# Mutating a nanobody against a DUF306 domain-containing protein

The target was a DUF306 domain-containing protein from Intrasporangiaceae.

Target sequence, possibly a single domain: MGDELSGTAWTVVELSGEPTQEPRPQVRFGEDGRVSGTTGVNRLIGTYAVDADGLLDLKGATTLMAGPEAAMRQESALLRAIGAPVPFTLSADRLELAAPDGSVGVVLVPAAGDPVLV

Starting nanobody, numbered sequentially along the chain: EVQLLESGGGLVQPGGSLRLSCAASGRTSSINAMGWFRQAPGKGREFVATILWSGGGTYYGDSVKGRFTISRDNSKNTAYLQMNSLRAEDTAVYYCAATSKRFFIMSDPEDYDYWGQGTQVTVSS

Computed backbone of the complex, before any changes:
């Protein structure tokens, strides 16, 4: 189920093995199946679900803002990493999304002031 | 493929209201979002509004925010644009658009894969 993600908010701290830089992407999983946040450059809105295979399935749209080259590369890496349903591992202080090769593709930690509660 | 058919255009006085509909047919299960663009004579296409199909999230162009509301009825594969407080500047051909992309830029017409033929909205005394 996706209920463990509901009501939680996260900051992306690692993409493809590389630490993120400010402004860091942020993702909030709403209680109504909505996802929202920022890529660090653009606002992100969309939906999430955990499919029958246990994969996190995200769909969404972004605004169209230009930013510094490093922030745009970070945005592109995030969008590529969530561009297909992805295995995930959730704990009290960490969310990991798998890369296609089975390694860790995205590491997220709770956003400031929003602890993950089960 | 997906086909889009707009309806509901017409002539209306300033301050009035109009509701546009866009019915989708064909492979509608592939639609991830539907939206509206408009084009006044001699101008490019302007983003009006979009709605995410499975989640209900919406986004509006600055010129219509607060006056227009986009909604959907998934059982009819139809998006609606409720246009209130209409002004002369809203006069345009309104085009329904849809995308099957998983991620897309809401205001970029090139990110929308399917387009209707348009319906005329005229706001005049």
């Amino acid at each position: 189920m996706g209920d463990e993600l509901s009501g939680t908010a996260w900051t992306v701290v690692e993409l493809s093995g590389e630490p993120t830089q400010e402004p860091r992407p942020q993702v909030r999983f709403g209680e109504d199946g909505r996802v929202s946040g920022t890529t660090g450059v653009n606002r992100l809105i969309g939906t999430y679900a955990v499919d029958a295979d246990g994969l996190l399935d995200l769909k969404g749209a972004t605004t169209l803002m230009a930013g510094p080259e490093a922030a745009m590369r970070q945005e592109s890496a995030l969008l590529r990493a969530i561009g297909a349903p992805v295995p995930f591992t959730l704990s009290a202080d960490r969310l990991e999304l798998a890369a296609p090769d089975g390694s860790v593709g995205v590491v997220l930690v709770p956003a400031a002031g929003d602890p993950v509660l089960v | 493929e997906v086909q889009l058919l707009e309806s509901g255009g017409g002539l209306v006085q300033p301050g009035g209201s109009l509701r546009l509909s866009c019915a989708a047919s064909g492979r509608t299960s592939s639609i991830n979002a539907m939206g509206w663009f408009r084009q006044a004579p001699g101008k490019g296409r302007e983003f009006v509004a979009t709605i995410l199909w499975s989640g209900g999230g919406t986004y509006y162009g600055d010129s219509v925010k607060g006056r227009f509301t986009i909604s959907r009825d998934n059982s009819k594969n139809t998006a609606y644009l409720q246009m209130n407080s209409l002004r002369a500047e809203d006069t345009a051909v309104y085009y329904c658009a849809a995308t099957s992309k998983r991620f897309f830029i809401m205001s970029d017409p090139e990110d929308y894969d399917y387009w209707g033929q348009g319906t005329q909205v005229t706001v005049s005394s």

Nothing here was measured in an experiment: all structures and binding effects are computational predictions.

## L52Y, R102I and I105V

Predicted binding after L52Y, R102I and I105V was far weaker than for the starting design, which remained the reference.

Originally, binder Leu52 in CDR2 lay against target Ile45 and Gly46, and Ile105 in CDR3 against target Leu64. Binder Arg102, also in CDR3, formed a salt bridge with target Asp57 and hydrogen bonds to the backbone of target Leu58 and Gly83. An isoleucine side chain can do neither, making R102I a plausible culprit, but the mutations came together and the variant could not be placed reliably on the target.

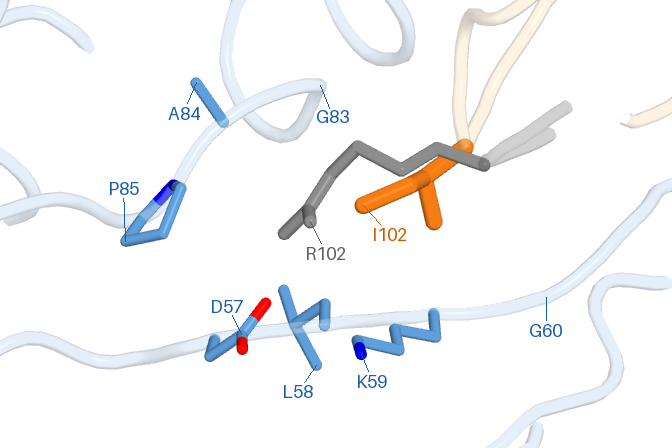
R102I beside target Asp57, Leu58, Lys59 and Gly83, with the old side chain in gray, the new one in orange and target residues in blue. Throughout, dashed lines are the polar contacts of just the one model drawn; only those that persist from model to model count as bonds in the text.

## G57L and I105R

With G57L and I105R, predicted binding went up. Binder Gly57 in CDR2 had only grazed target Arg34 and Ile45, whereas leucine packed against target Arg34 and Gly46. At binder position 105, arginine kept isoleucine's contact with target Leu64.

Filling space over the target's strands may explain the gain, though neither mutation was tested alone. Both were carried into the new reference.

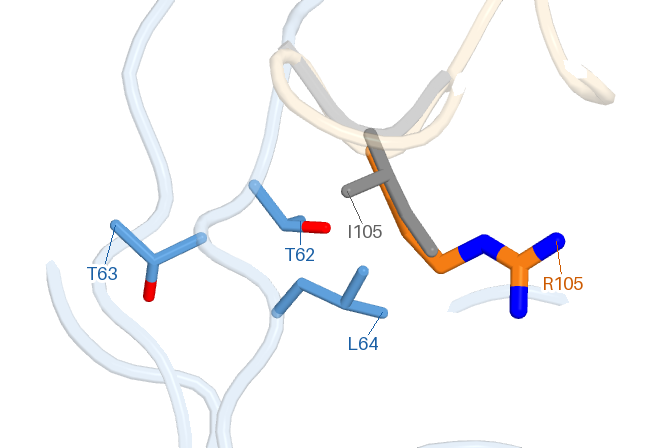
I105R next to target Thr62, Thr63 and Leu64.

## L57F, R102L and R105S

Predicted affinity with L57F, R102L and R105S was severely compromised, and the reference stayed. No dependable pose emerged to show what became of binder Leu57's packing on target Arg34 and Gly46, or binder Arg105's on target Leu64. Once again, a hydrophobic residue at 102 removed the charge that paired with target Asp57, a likely but unisolated cause.

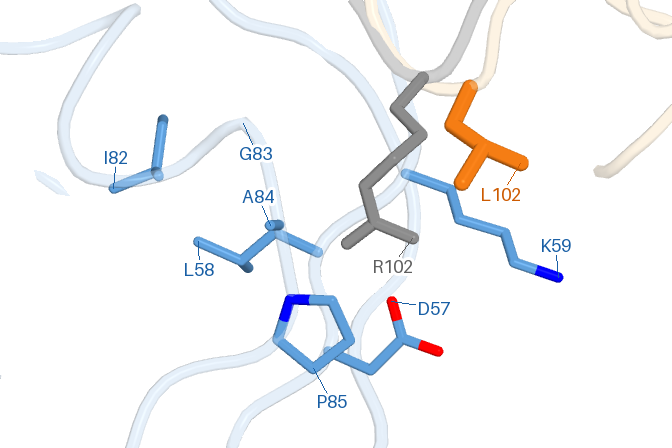
R102L among target Asp57, Leu58, Lys59 and Gly83 to Pro85.

## S54G, R105L and D108F

Once S54G, R105L and D108F were in the sequence, computed affinity was much lower, and none was kept. In the reference, binder Ser54 brushed target Thr47, while binder Arg105 and Asp108 both rested on target Leu64.

Hydrophobic side chains might seem natural partners for a leucine, yet the variant had no convincing bound arrangement. The old contacts alone did not explain so large a drop.

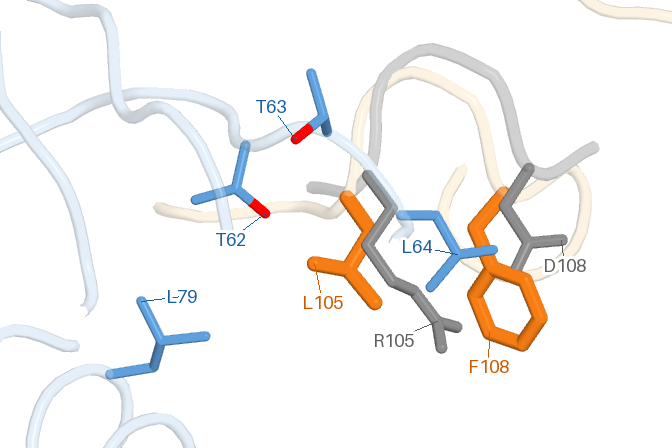
R105L and D108F with target Thr62, Thr63, Leu64 and Leu79.

## S107W

S107W was evaluated for its effect on binding, and the prediction was unfavorable. Binder Ser107 sat at the edge of the interface, just reaching target Leu64. Tryptophan found no lasting contact with the target, so it apparently added bulk without useful packing. The serine stayed.

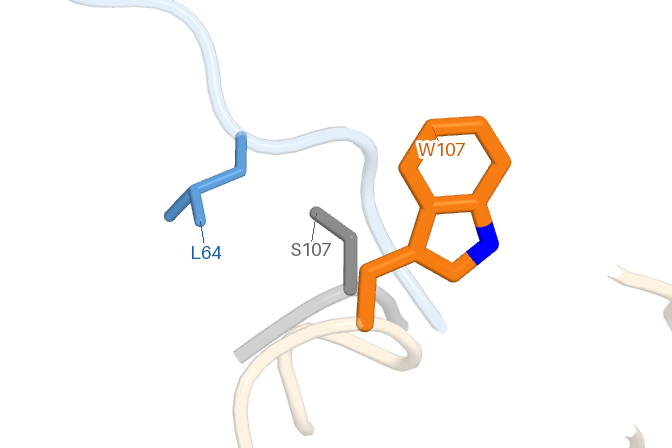
S107W near target Leu64.

## F104R and D108F

Modelled binding after F104R and D108F was far weaker, leaving the reference unchanged. Binder Phe104 had covered target Gly60 and Ala61 while its backbone hydrogen-bonded to target Gly60 and Thr62, much as neighboring strands pair in a sheet. Binder Asp108 had touched target Leu64.

A flexible, charged arginine may be a poor substitute for a flat ring over such small residues. With no trustworthy pose and a second mutation present, that remained an inference.

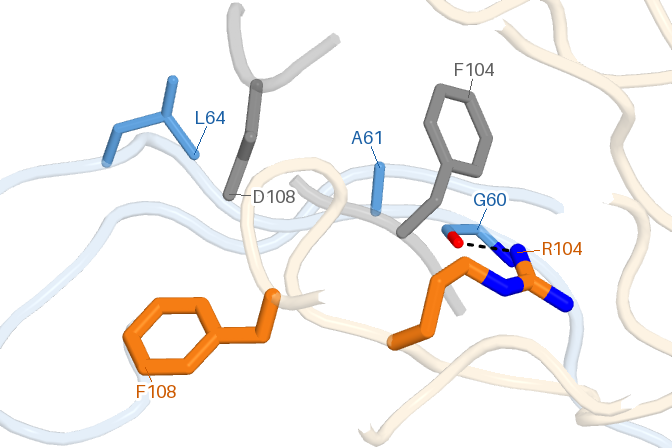
F104R and D108F with target Gly60, Ala61 and Leu64.

## L52F, Y59V and M106R

With L52F, Y59V and M106R, predicted binding rose, and this variant became the reference. Binder Leu52 had been making only glancing contacts, but phenylalanine spread across target Gly46, Thr47, Lys59, Gly60 and Ala61. Binder Asn32 in CDR1 also gained packing and a hydrogen bond with target Lys59.

The other mutations gave up contact. Binder Val59 scarcely reached target Ile45, where tyrosine had packed. Binder Arg106 lost methionine's contacts with target Ile45 and Thr63, but kept the packing on Ala61 and Thr62 and the backbone hydrogen bond to Thr62. The new ring looked like the likeliest benefit, although this variant could not establish that.

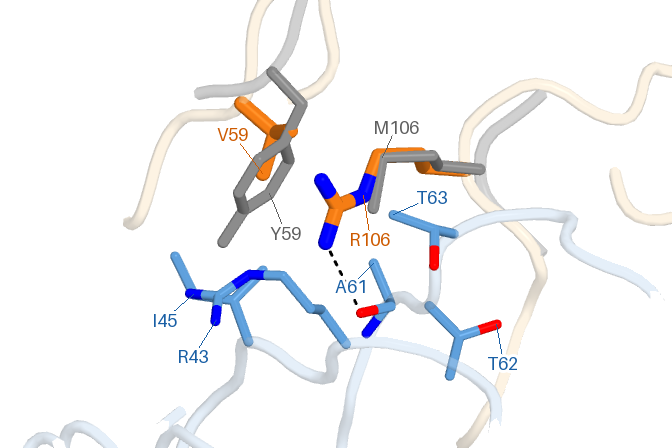
M106R and Y59V beside target Arg43, Ile45 and Ala61 to Thr63.

## R106I

Predicted affinity with R106I was compromised, so arginine was retained. Isoleucine preserved the backbone hydrogen bond to target Thr62 and the contact with target Ala61, but no longer packed on Thr62.

Further away, binder Phe52 lost contact with target Thr47 and Lys59, and binder Gly55 lost its backbone hydrogen bond to target Arg34. A long, flexible side chain such as arginine or methionine may fit here better than one that branches close to the backbone.

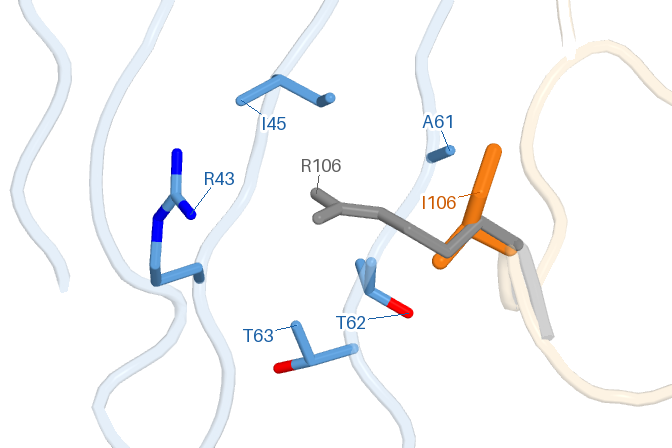
R106I with target Arg43, Ile45 and Ala61 to Thr63.

## G55I

Once G55I was in the sequence, predicted affinity was higher, and the variant became the reference. This CDR2 position traded glycine's backbone hydrogen bond to target Arg34 for packing against target Arg34 and Thr47. Both are polar residues, but their carbon atoms offer surface for a hydrophobic neighbor.

That packing seemingly also outweighed the loss of binder Asn32's hydrogen bond and binder Phe52's contact with target Lys59.

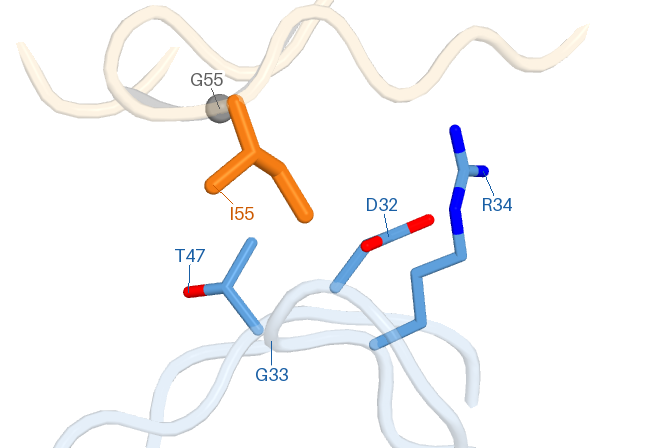
G55I near target Asp32, Gly33, Arg34 and Thr47.

## F52L

Computed binding after F52L, a return to the starting residue, was weaker. Binder Phe52 had spanned target Gly46, Thr47, Gly60 and Ala61, whereas leucine held only Gly46. Recovering the hydrogen bond from binder Asn32 to target Lys59 did not compensate.

This reversal isolated the value of Phe52, which was kept. Glycines leave a strand's backbone exposed, and a broad ring probably covers that flat surface better.

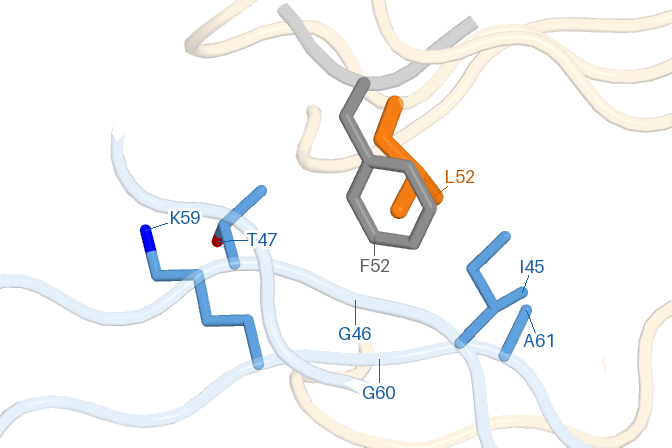
F52L over target Ile45 to Thr47 and Lys59 to Ala61.

## L57H, R106H and D108Y

With L57H, R106H and D108Y, predicted binding fell sharply, and the reference stood. Binder His57 touched target Arg34 and Ile45, where leucine had lain on Ile45 and Gly46. Binder His106 kept its backbone hydrogen bond but stopped packing on target Thr62, as isoleucine had. Binder Tyr108 packed on target Leu64, which aspartate had only skimmed.

These modest shifts did not fully account for the size of the loss.

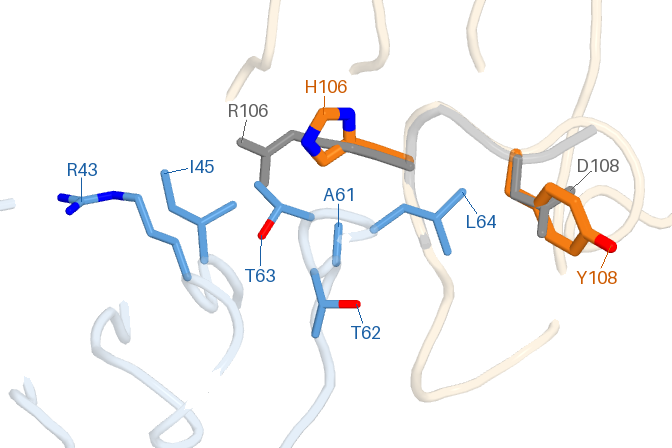
R106H and D108Y with target Arg43, Ile45 and Ala61 to Leu64.

## F103E

F103E was assessed for its effect on binding, and the prediction was strongly unfavorable. Binder Phe103 had nestled among target Leu44, Leu58, Lys59, Gly60, Leu79 and Ile82, a largely hydrophobic pocket between strands and a helix.

The variant gave no reliable pose and was dropped. Burying glutamate there would presumably strip water from its charge with little in return.

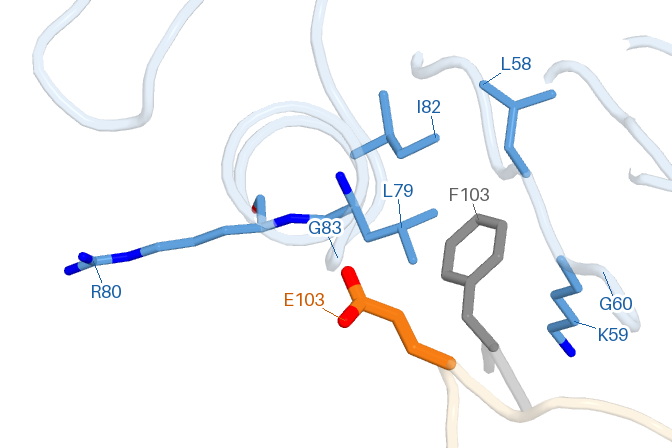
F103E, laid onto the reference's pose, with target Leu58, Lys59, Gly60, Leu79 and Ile82.

## F52L, L57N and R105Y

Modelled affinity with F52L, L57N and R105Y was heavily compromised, and none was carried forward. Binder Leu52 again held only target Gly46, and Asn57 made faint contacts where leucine had packed on target Ile45 and Gly46.

Binder Tyr105 kept arginine's contact with target Leu64, adding packing on target Thr62 and a hydrogen bond to target Glu75. Any benefit was probably overwhelmed by the thinner CDR2 packing.

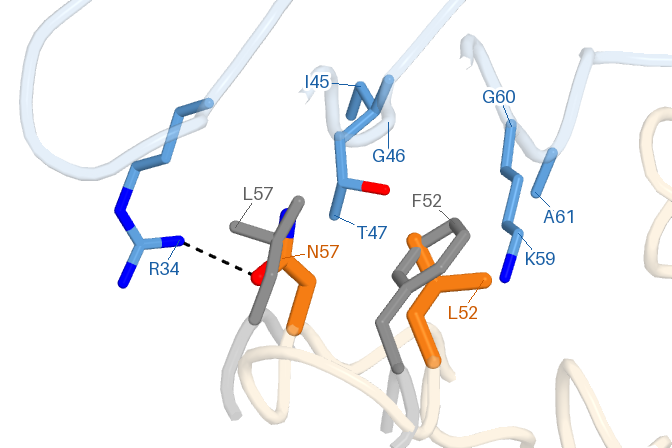
F52L and L57N beside target Arg34, Ile45 to Thr47 and Lys59 to Ala61.

## F103T

Once F103T was in the sequence, expected affinity was far lower, so phenylalanine stayed. Threonine still reached target Leu79 and Ile82 on the pocket's helical side, but lost Leu44, Leu58, Lys59 and Gly60 on the strand side. Binder Phe52 regained target Lys59, to little avail.

Because threonine is uncharged, this suggested that the pocket needed hydrophobic bulk and that avoiding a charge was not enough.

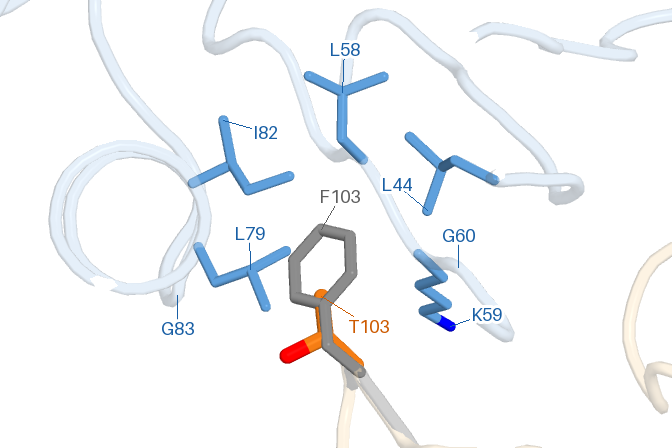
F103T among target Leu44, Leu58, Lys59, Gly60, Leu79 and Ile82.

## F104I

F104I was evaluated, and its predicted effect on binding was very unfavorable. Isoleucine kept the backbone hydrogen bonds to target Gly60 and Thr62 and the packing on Ala61, but no longer covered Gly60.

Its neighbors shifted too. Binder Phe52 lost target Gly46 and Thr47, and binder Arg106 lost target Ala61. New contacts from binder Asn32 and Phe52 to target Lys59, and from binder Leu57 to target Thr47, did not make up for this. Phe104, which was retained, may help seat both CDR2 and CDR3.

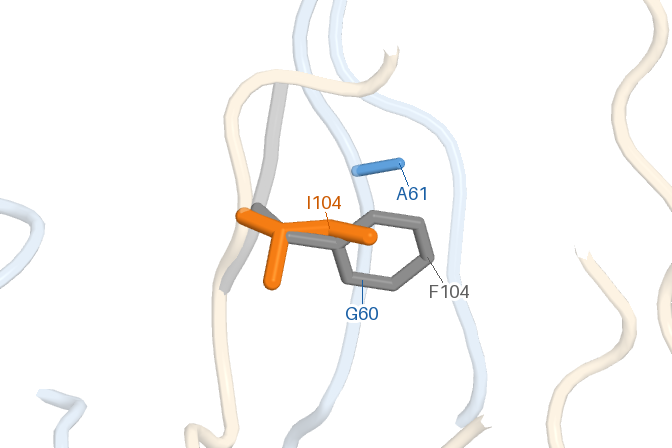
F104I next to target Gly60 and Ala61.

## L52F, G55I, G57L, Y59V, I105R and M106R together

The best design was the reference established by G55I. It was predicted to bind far better than the start, with a confidently modelled interface.

Final sequence: EVQLLESGGGLVQPGGSLRLSCAASGRTSSINAMGWFRQAPGKGREFVATIFWSIGLTVYGDSVKGRFTISRDNSKNTAYLQMNSLRAEDTAVYYCAATSKRFFRRSDPEDYDYWGQGTQVTVSS

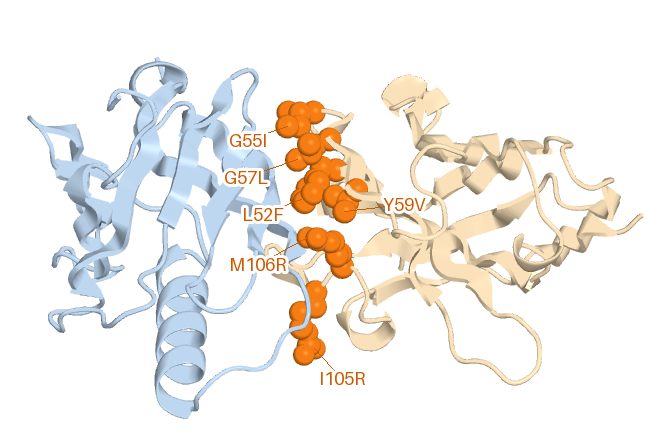
The final complex, with the target in pale blue, the binder in pale orange and side chains that differ from the start as orange spheres.

## What this target wants from a binder

The predictions favored a CDR3 whose backbone paired with target Gly60 and Thr62 through binder positions 102, 104 and 106. Single mutations supported a large hydrophobic ring at 103 for the pocket, another at 104 over target Gly60 and Ala61, and arginine over isoleucine at 106, despite the nearby positive charge of target Arg43. Binder Arg102, paired with target Asp57, also looked important, although it was only ever replaced alongside other residues.

In CDR2, the predictions favored hydrophobic cover for the target's strands: phenylalanine at 52, isoleucine at 55 and, less certainly, leucine at 57.

They disfavored small or charged residues at 103 and aliphatic replacements for the rings at 52 and 104. Aromatic bulk at 107 or 108, near target Leu64, also appeared only in variants with weaker predicted binding.